# Nanobody mutations against a *Methanopyrus kandleri* LAGLIDADG protein

The target is a homing endonuclease LAGLIDADG domain-containing protein from *Methanopyrus kandleri*, and the binder is a 120-residue nanobody (VHH).

Target sequence: MVSLDYIAGFFDGEGSVVVRFVRDGRYRAGYRVSTKVVFVQKERDVLEEIHETLGMGHLYRRGSDGVWYLEIYRREDLREFVELIGNRTMVKRDALERLATVLELLEGGVHGSRDGLERIREVWEG

Starting nanobody sequence: QVQLQESGGGLVQAGGSLRLSCAASGSISAIKVMGWYRQAPGKQRELVAHSFPSGLTFYADSVKGRFTISRDNAKNTVYLQMNSLKPEDTAVYYCNALIIDEGGDSKNYWGQGTQVTVSS

Co-folded model of the target and the binder:
Amino acid sequence: MVSLDYIAGFFDGEGSVVVRFVRDGRYRAGYRVSTKVVFVQKERDVLEEIHETLGMGHLYRRGSDGVWYLEIYRREDLREFVELIGNRTMVKRDALERLATVLELLEGGVHGSRDGLERIREVWEG
Amino acid sequence: QVQLQESGGGLVQAGGSLRLSCAASGSISAIKVMGWYRQAPGKQRELVAHSFPSGLTFYADSVKGRFTISRDNAKNTVYLQMNSLKPEDTAVYYCNALIIDEGGDSKNYWGQGTQVTVSS
Repeated sequence: MVSLDYIAGFFDGEGSVVVRFVRDGRYRAGYRVSTKVVFVQKERDVLEEIHETLGMGHLYRRGSDGVWYLEIYRREDLREFVELIGNRTMVKRDALERLATVLELLEGGVHGSRDGLERIREVWEG
Repeated sequence: QVQLQESGGGLVQAGGSLRLSCAASGSISAIKVMGWYRQAPGKQRELVAHSFPSGLTFYADSVKGRFTISRDNAKNTVYLQMNSLKPEDTAVYYCNALIIDEGGDSKNYWGQGTQVTVSS
């Protein structure tokens, strides 16, 4: 178990917020919005401790580079992550605030149209 | 189906304050977010602030700490309190609402805009 302050500091250094517009014919507007938080580290032990402390995400080793990843991708988990970690970060604070806004738009169902997707893009990239 | 009416723009000295209002009428229950955009001459329209029904707000970096968006649900109105105004804030300010229509499509509705001019 590690503290939330430790996790926030680690995320500032080794973490990423990822928002991508992925072509997907199942969606009316032709795209889905993929959201995730990623921790990356050569060593498993620290990511395992973070994973156990947060109780969320998928911990795995990527075969192509041999590096360990902890990915958080469920919207409920991402909202909780931002709530727990967001105000404890410095480097990634703006990215997490933007993620929170993107998640709110997705919860409202706006991504079913091009206007909604453009709104999400403006929040993320603007 | 939604109509937006802005008010409150005008001329103000640098360092001053203005409060913009935007009243929504029509089929307002489908509004997913209301907010403000602005467009200065020769520049692209940019997002200023959002207000969500949940109470979540979002601000562009350029206005964070100086502008505050709020809402009066009884009047279906959002406000933009603009403090510590700078000449760079000079623009036409547009109210915007993003709505889910009956077919499930998101649509943008825009007000006609209100001019804000900040003199040095």

The site on the target is mostly helical. One stretch presents the charged residues D94, E97, R98 and E104 alongside A100, T101 and L105. The surface continues over G108 and V110 to D115, G116, R119, E122 and V123, with R28 and S113 contributed by loops.

Residues are numbered sequentially along each chain, not by an antibody scheme. Every mutation is in the nanobody and is compared with the parent sequence, meaning the best design up to that point. All complexes here are computer models, and the binding outcomes drawn from them are predictions, not measurements.

## Trial 1: F52L

F52L, in CDR2, is predicted to strengthen binding. Phenylalanine rests against target T101, E104 and L105, and leucine covers the same patch with a smaller, branched side chain.

Nearby, binder S54 adds a backbone hydrogen bond to target E104, binder L56 reaches target A100, and binder L98 meets target D115, while binder F58 leaves target T101. Leucine may let the surrounding residues settle more closely. F52L joins the parent sequence.

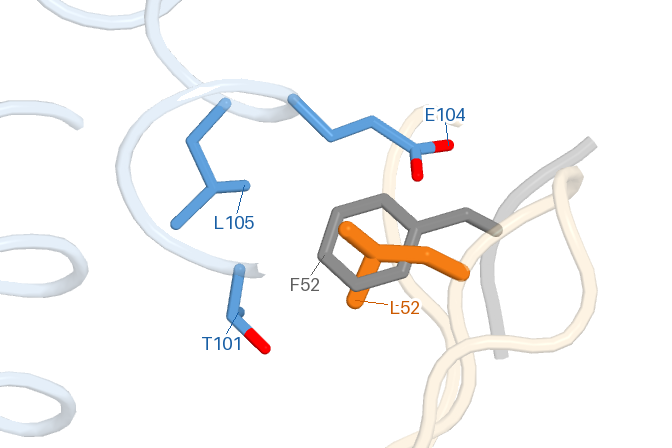
F52L beside target T101, E104 and L105, with the old side chain in gray, the new one in orange and target residues in blue. These views use one predicted model apiece and draw its polar contacts as dashes; a bond that most other predictions lack is treated as absent in the text.

## Trial 2: K32H

With K32H in CDR1, predicted binding is weaker. Lysine lies against target V110, whereas histidine touches target G108 instead. Although lysine is charged at its tip, its flexible hydrocarbon stem can cover a nonpolar surface, which a short, rigid ring may do less well. K32 stays.

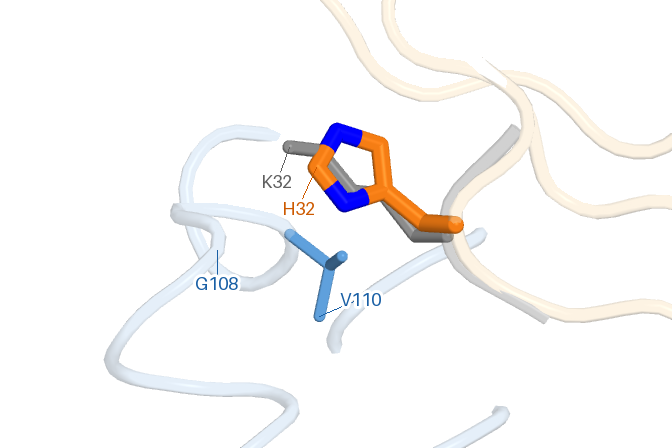
K32H with target G108 and V110.

## Trial 3: P53E

The CDR2 mutation P53E leaves predicted binding about the same. Proline and glutamate both only graze target E104. An acid placed near another acid could be costly, but this position seems too peripheral for that to matter. The parent sequence keeps P53.

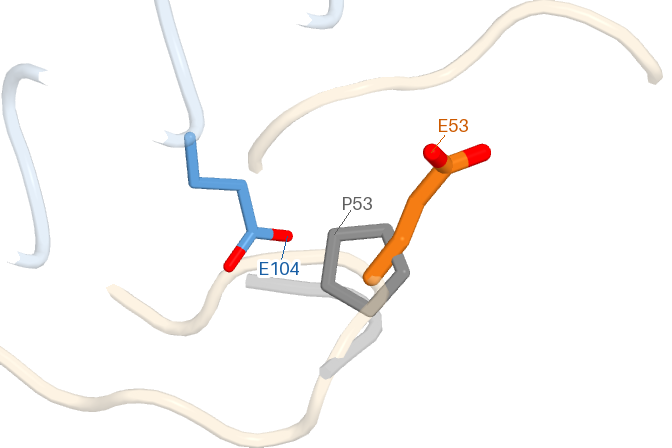
P53E near target E104.

## Trial 4: K32G

The K32G variant is predicted to bind much more weakly. Removing the side chain removes the packing against target V110, and glycine finds no lasting contact of its own. It may also make CDR1 more flexible, raising the cost of holding a binding shape. Lysine is retained.

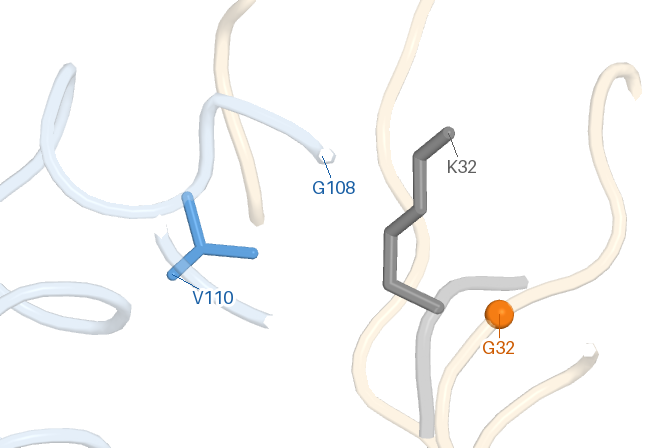
K32G alongside target G108 and V110.

## Trial 5: F58R

F58R, in CDR2, comes out ahead in the prediction. Phenylalanine leans on target V123, while arginine forms a salt bridge with target D94 and lies along target R98, despite their shared positive charge.

Elsewhere, binder Y37 and H50 lose their hydrogen bonds to target R119, and Y37 stops packing against it. The new charge pair plausibly outweighs both these losses and the nearby repulsion. The parent sequence now carries F52L and F58R.

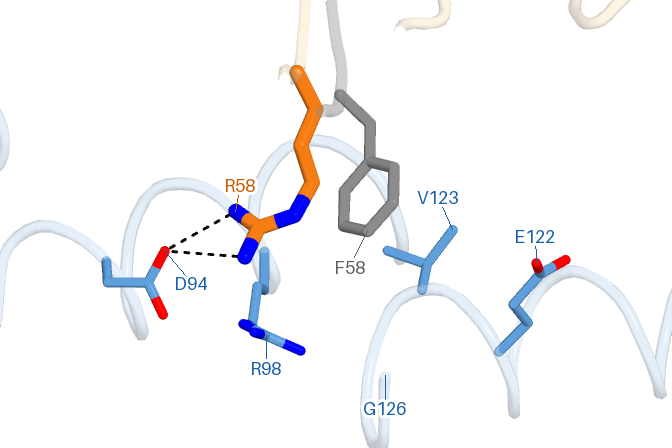
F58R among target D94, R98, E122, V123 and G126.

## Trial 6: K32H with R58 present

Repeated on the updated parent sequence, K32H again gives a poorer predicted binder. This time lysine and histidine both contact target G108 and V110, but binder S106 loses its hydrogen bond to the backbone of target V110. That loss need not be the cause, since histidine also falls behind in trial 2 without it. A poorer fit of the ring would suit both results, and K32 remains.

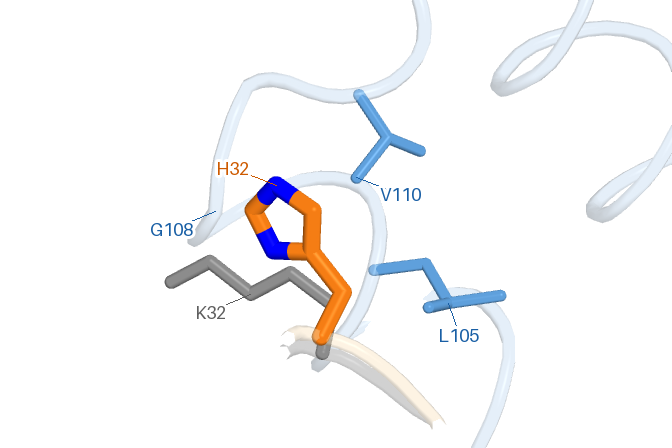
K32H next to target L105, G108 and V110.

## Trial 7: S106V

S106V, in CDR3, comes out roughly level in the prediction. Serine touches target V110 and hydrogen bonds to its backbone, while serine's own backbone bonds to target S113. Valine gives up these bonds and simply packs against both residues. The salt bridge from binder D105 to target R28 also disappears.

Packing by a compact side chain may offset the lost polar contacts. With no advantage, the mutation is not carried forward.

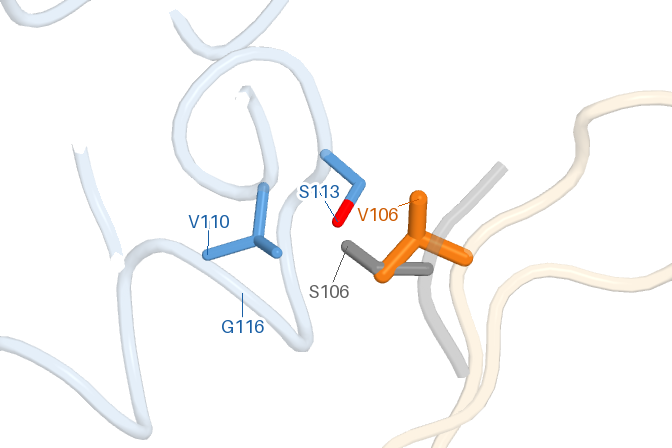
S106V with target V110, S113 and G116.

## Trial 8: L52Y

Predicted binding is far weaker with L52Y. Leucine fits against target T101, E104 and L105, but the tyrosine variant cannot be placed reliably on the target, so there are no new contacts to interpret. Since phenylalanine also trails leucine, this patch probably disfavors an aromatic ring, and tyrosine adds a hydroxyl that would need room and a partner. L52 is kept.

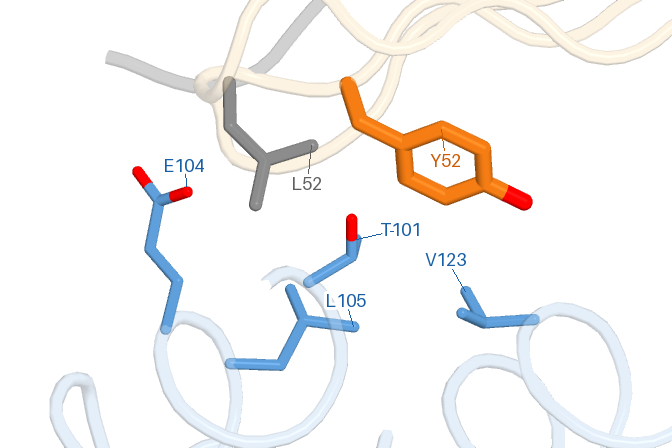
L52Y with target T101, E104, L105 and V123.

## Trial 9: S106F

S106F makes a much poorer predicted binder. The ring contacts target G109, V110 and S113, and the backbone bond to target S113 survives, but serine's bond to the target V110 backbone is gone. Binder K32 also loses target G108, and binder N108 no longer packs against target D115.

Valine gives up the same serine bond without a net penalty, so bulk that displaces neighboring residues is the likelier problem. The parent sequence is unchanged.

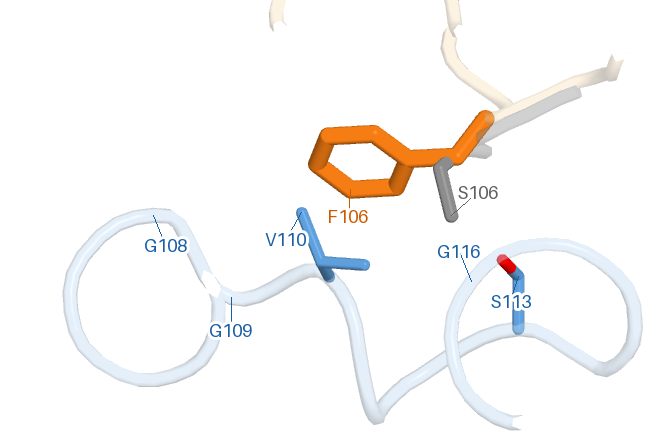
S106F amid target G108, G109, V110, S113 and G116.

## Trial 10: S106N

S106N is predicted to weaken binding. Asparagine preserves the contact with target V110 and the backbone bond to target S113, but not the hydrogen bond to the target V110 backbone. Its larger amide may be partly buried without a partner, and it lacks valine's added packing on target S113. Serine stays.

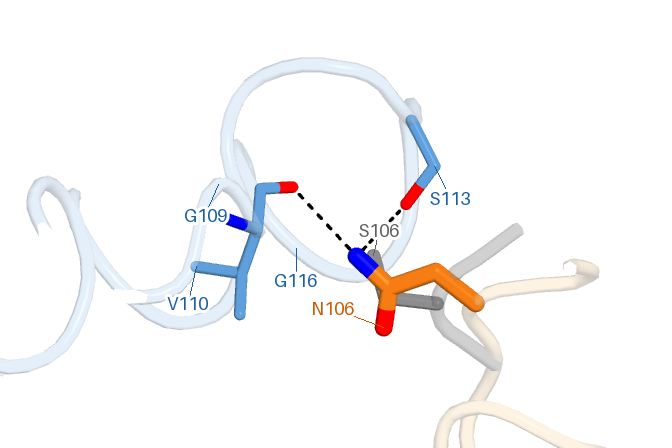
S106N near target G109, V110, S113 and G116.

## Trial 11: S106Y

S106Y comes out far behind in the prediction. Tyrosine hydrogen bonds to the target backbone at G108 instead of V110, while still touching target V110 and keeping the backbone bond to target S113. As with phenylalanine, binder K32 loses contact with target G108. A replacement hydrogen bond apparently cannot pay for a large ring here, and the mutation is dropped.

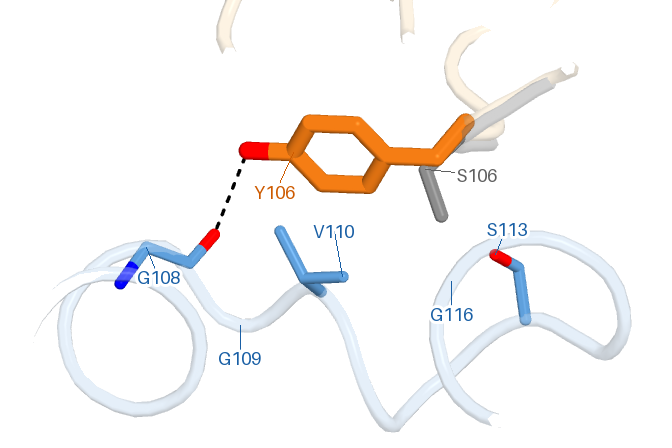
S106Y beside target G108, G109, V110, S113 and G116.

## Trial 12: I100T

With I100T in CDR3, the nanobody is predicted to bind more tightly. Isoleucine only brushes target G108 and V110, and threonine only brushes V110. Binder S106 even loses its hydrogen bond to the backbone of target V110.

The contacts do not explain the gain, though a smaller, polar residue may suit a position that buries so little against the target. I100T joins F52L and F58R in the parent sequence.

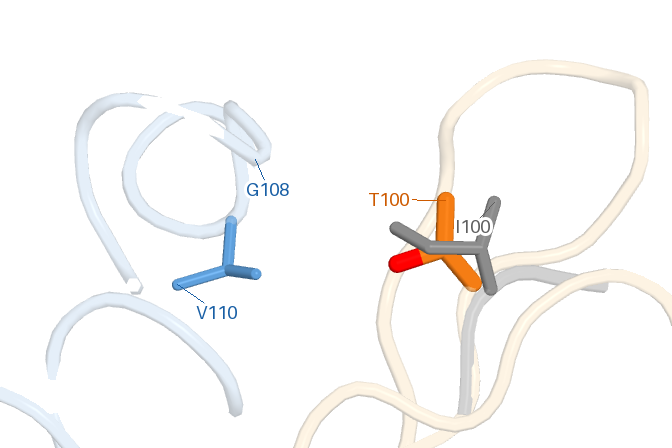
I100T with target G108 and V110.

## Trial 13: N96E

N96E, in CDR3, is predicted to weaken binding greatly. Asparagine hydrogen bonds to target R119, and glutamate turns this into a salt bridge, with binder V33 also coming against that arginine.

The contacts look favorable and do not account for the result. One possibility is that stripping water from a charged group within the interface costs more than the salt bridge returns. N96 is retained.

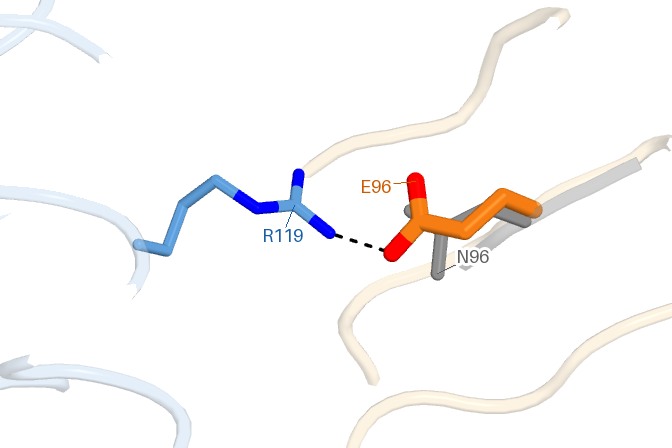
N96E and target R119.

## Trial 14: H50G

The CDR2 mutation H50G yields a far poorer predicted binder. Histidine makes only glancing contact with target T101 and V123, and glycine makes none that persists. So small a change in contact hardly explains the drop. Histidine may instead fill space or brace neighboring binder side chains, and glycine may loosen the local backbone. H50 stays.

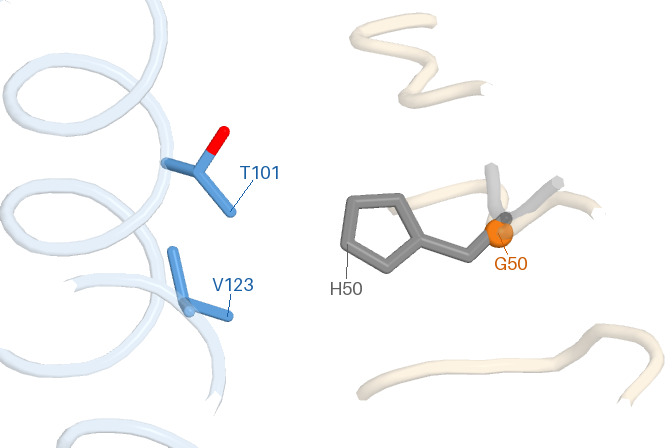
H50G near target T101 and V123.

## Trial 15: R58Q

The R58Q variant is predicted to bind more weakly. Glutamine gives up the salt bridge to target D94 and the packing along target R98, and hydrogen bonds to the backbone of target V123. Binder V33 gains contact with target R119.

Neither these contacts nor relief from the nearby positive charge appears to compensate, which supports the inference that pairing with target D94 matters. The parent sequence keeps R58.

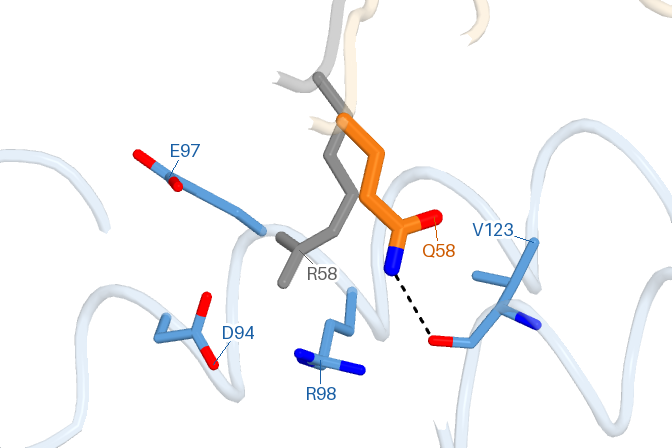
R58Q among target D94, E97, R98 and V123.

## Trial 16: K107T

Predicted binding is essentially unchanged by K107T in CDR3. Both side chains merely skim target D115. Lysine forms no salt bridge with that acid, so there is probably little to lose by removing its charge. The mutation is not adopted.

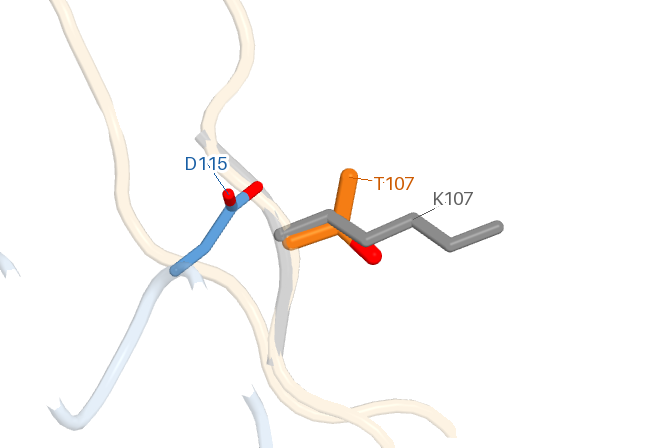
K107T beside target D115.

## Trial 17: N96R

N96R falls far behind the parent sequence in the prediction. Asparagine hydrogen bonds to target R119, whereas the arginine variant has no dependable modeled position on the target. A long, positive side chain facing another arginine would plausibly bring both crowding and repulsion. With glutamate also disfavored, a compact, neutral residue seems to suit this position, and N96 remains.

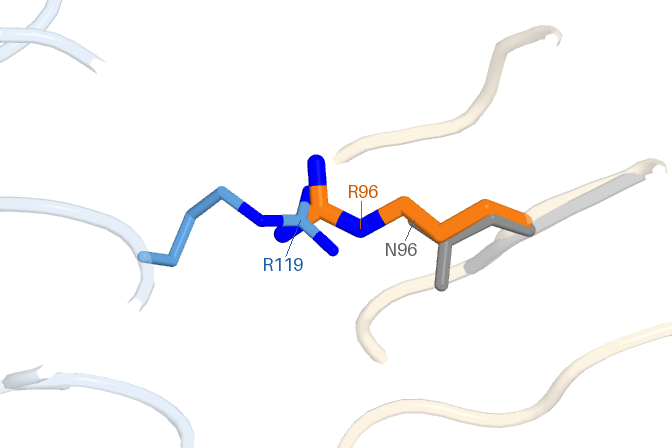
N96R near target R119, with the variant laid onto the pose of the parent sequence.

## The resulting design: F52L, F58R and I100T

The best design overall carries F52L, F58R and I100T. It is predicted to bind much more tightly than the starting nanobody, and its interface is modeled with confidence.

Final sequence: QVQLQESGGGLVQAGGSLRLSCAASGSISAIKVMGWYRQAPGKQRELVAHSLPSGLTRYADSVKGRFTISRDNAKNTVYLQMNSLKPEDTAVYYCNALITDEGGDSKNYWGQGTQVTVSS

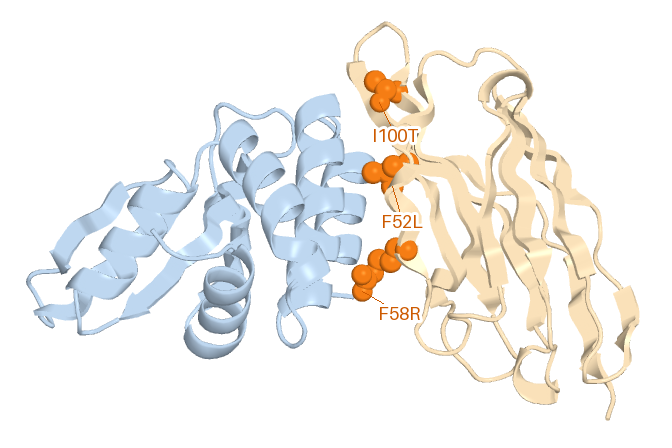
The whole final complex, with the target in pale blue, the binder in pale orange and side chains that differ from the start as orange spheres.

## What this target wants from a binder

In CDR2, the predictions favor a medium-sized aliphatic residue, leucine, at position 52 against target T101, E104 and L105, and arginine at 58 within reach of target D94. In CDR1, they favor the long, flexible lysine at 32 over target G108 and V110.

In CDR3, they favor neutral asparagine at 96 facing target R119, and a small residue, serine or valine, at 106 beside target V110 and S113. Threonine is preferred to isoleucine at 100. Binder positions 53 and 107 are peripheral and tolerate the one substitution tried at each.

The final model also pairs binder Y37 with target E122, binder S54 with target E104, and binder D105 with target R28. Binder L98 and N108 both engage target D115 and R119. No trial tests these binder positions directly.

The predictions argue against aromatic rings at binder positions 52 and 106, asparagine at 106, histidine at 32, and a charge of either sign at 96, even one that makes a salt bridge. They also disfavor glycine at 32 or 50, so a side chain such as binder H50 can be worth keeping even when it scarcely meets the target.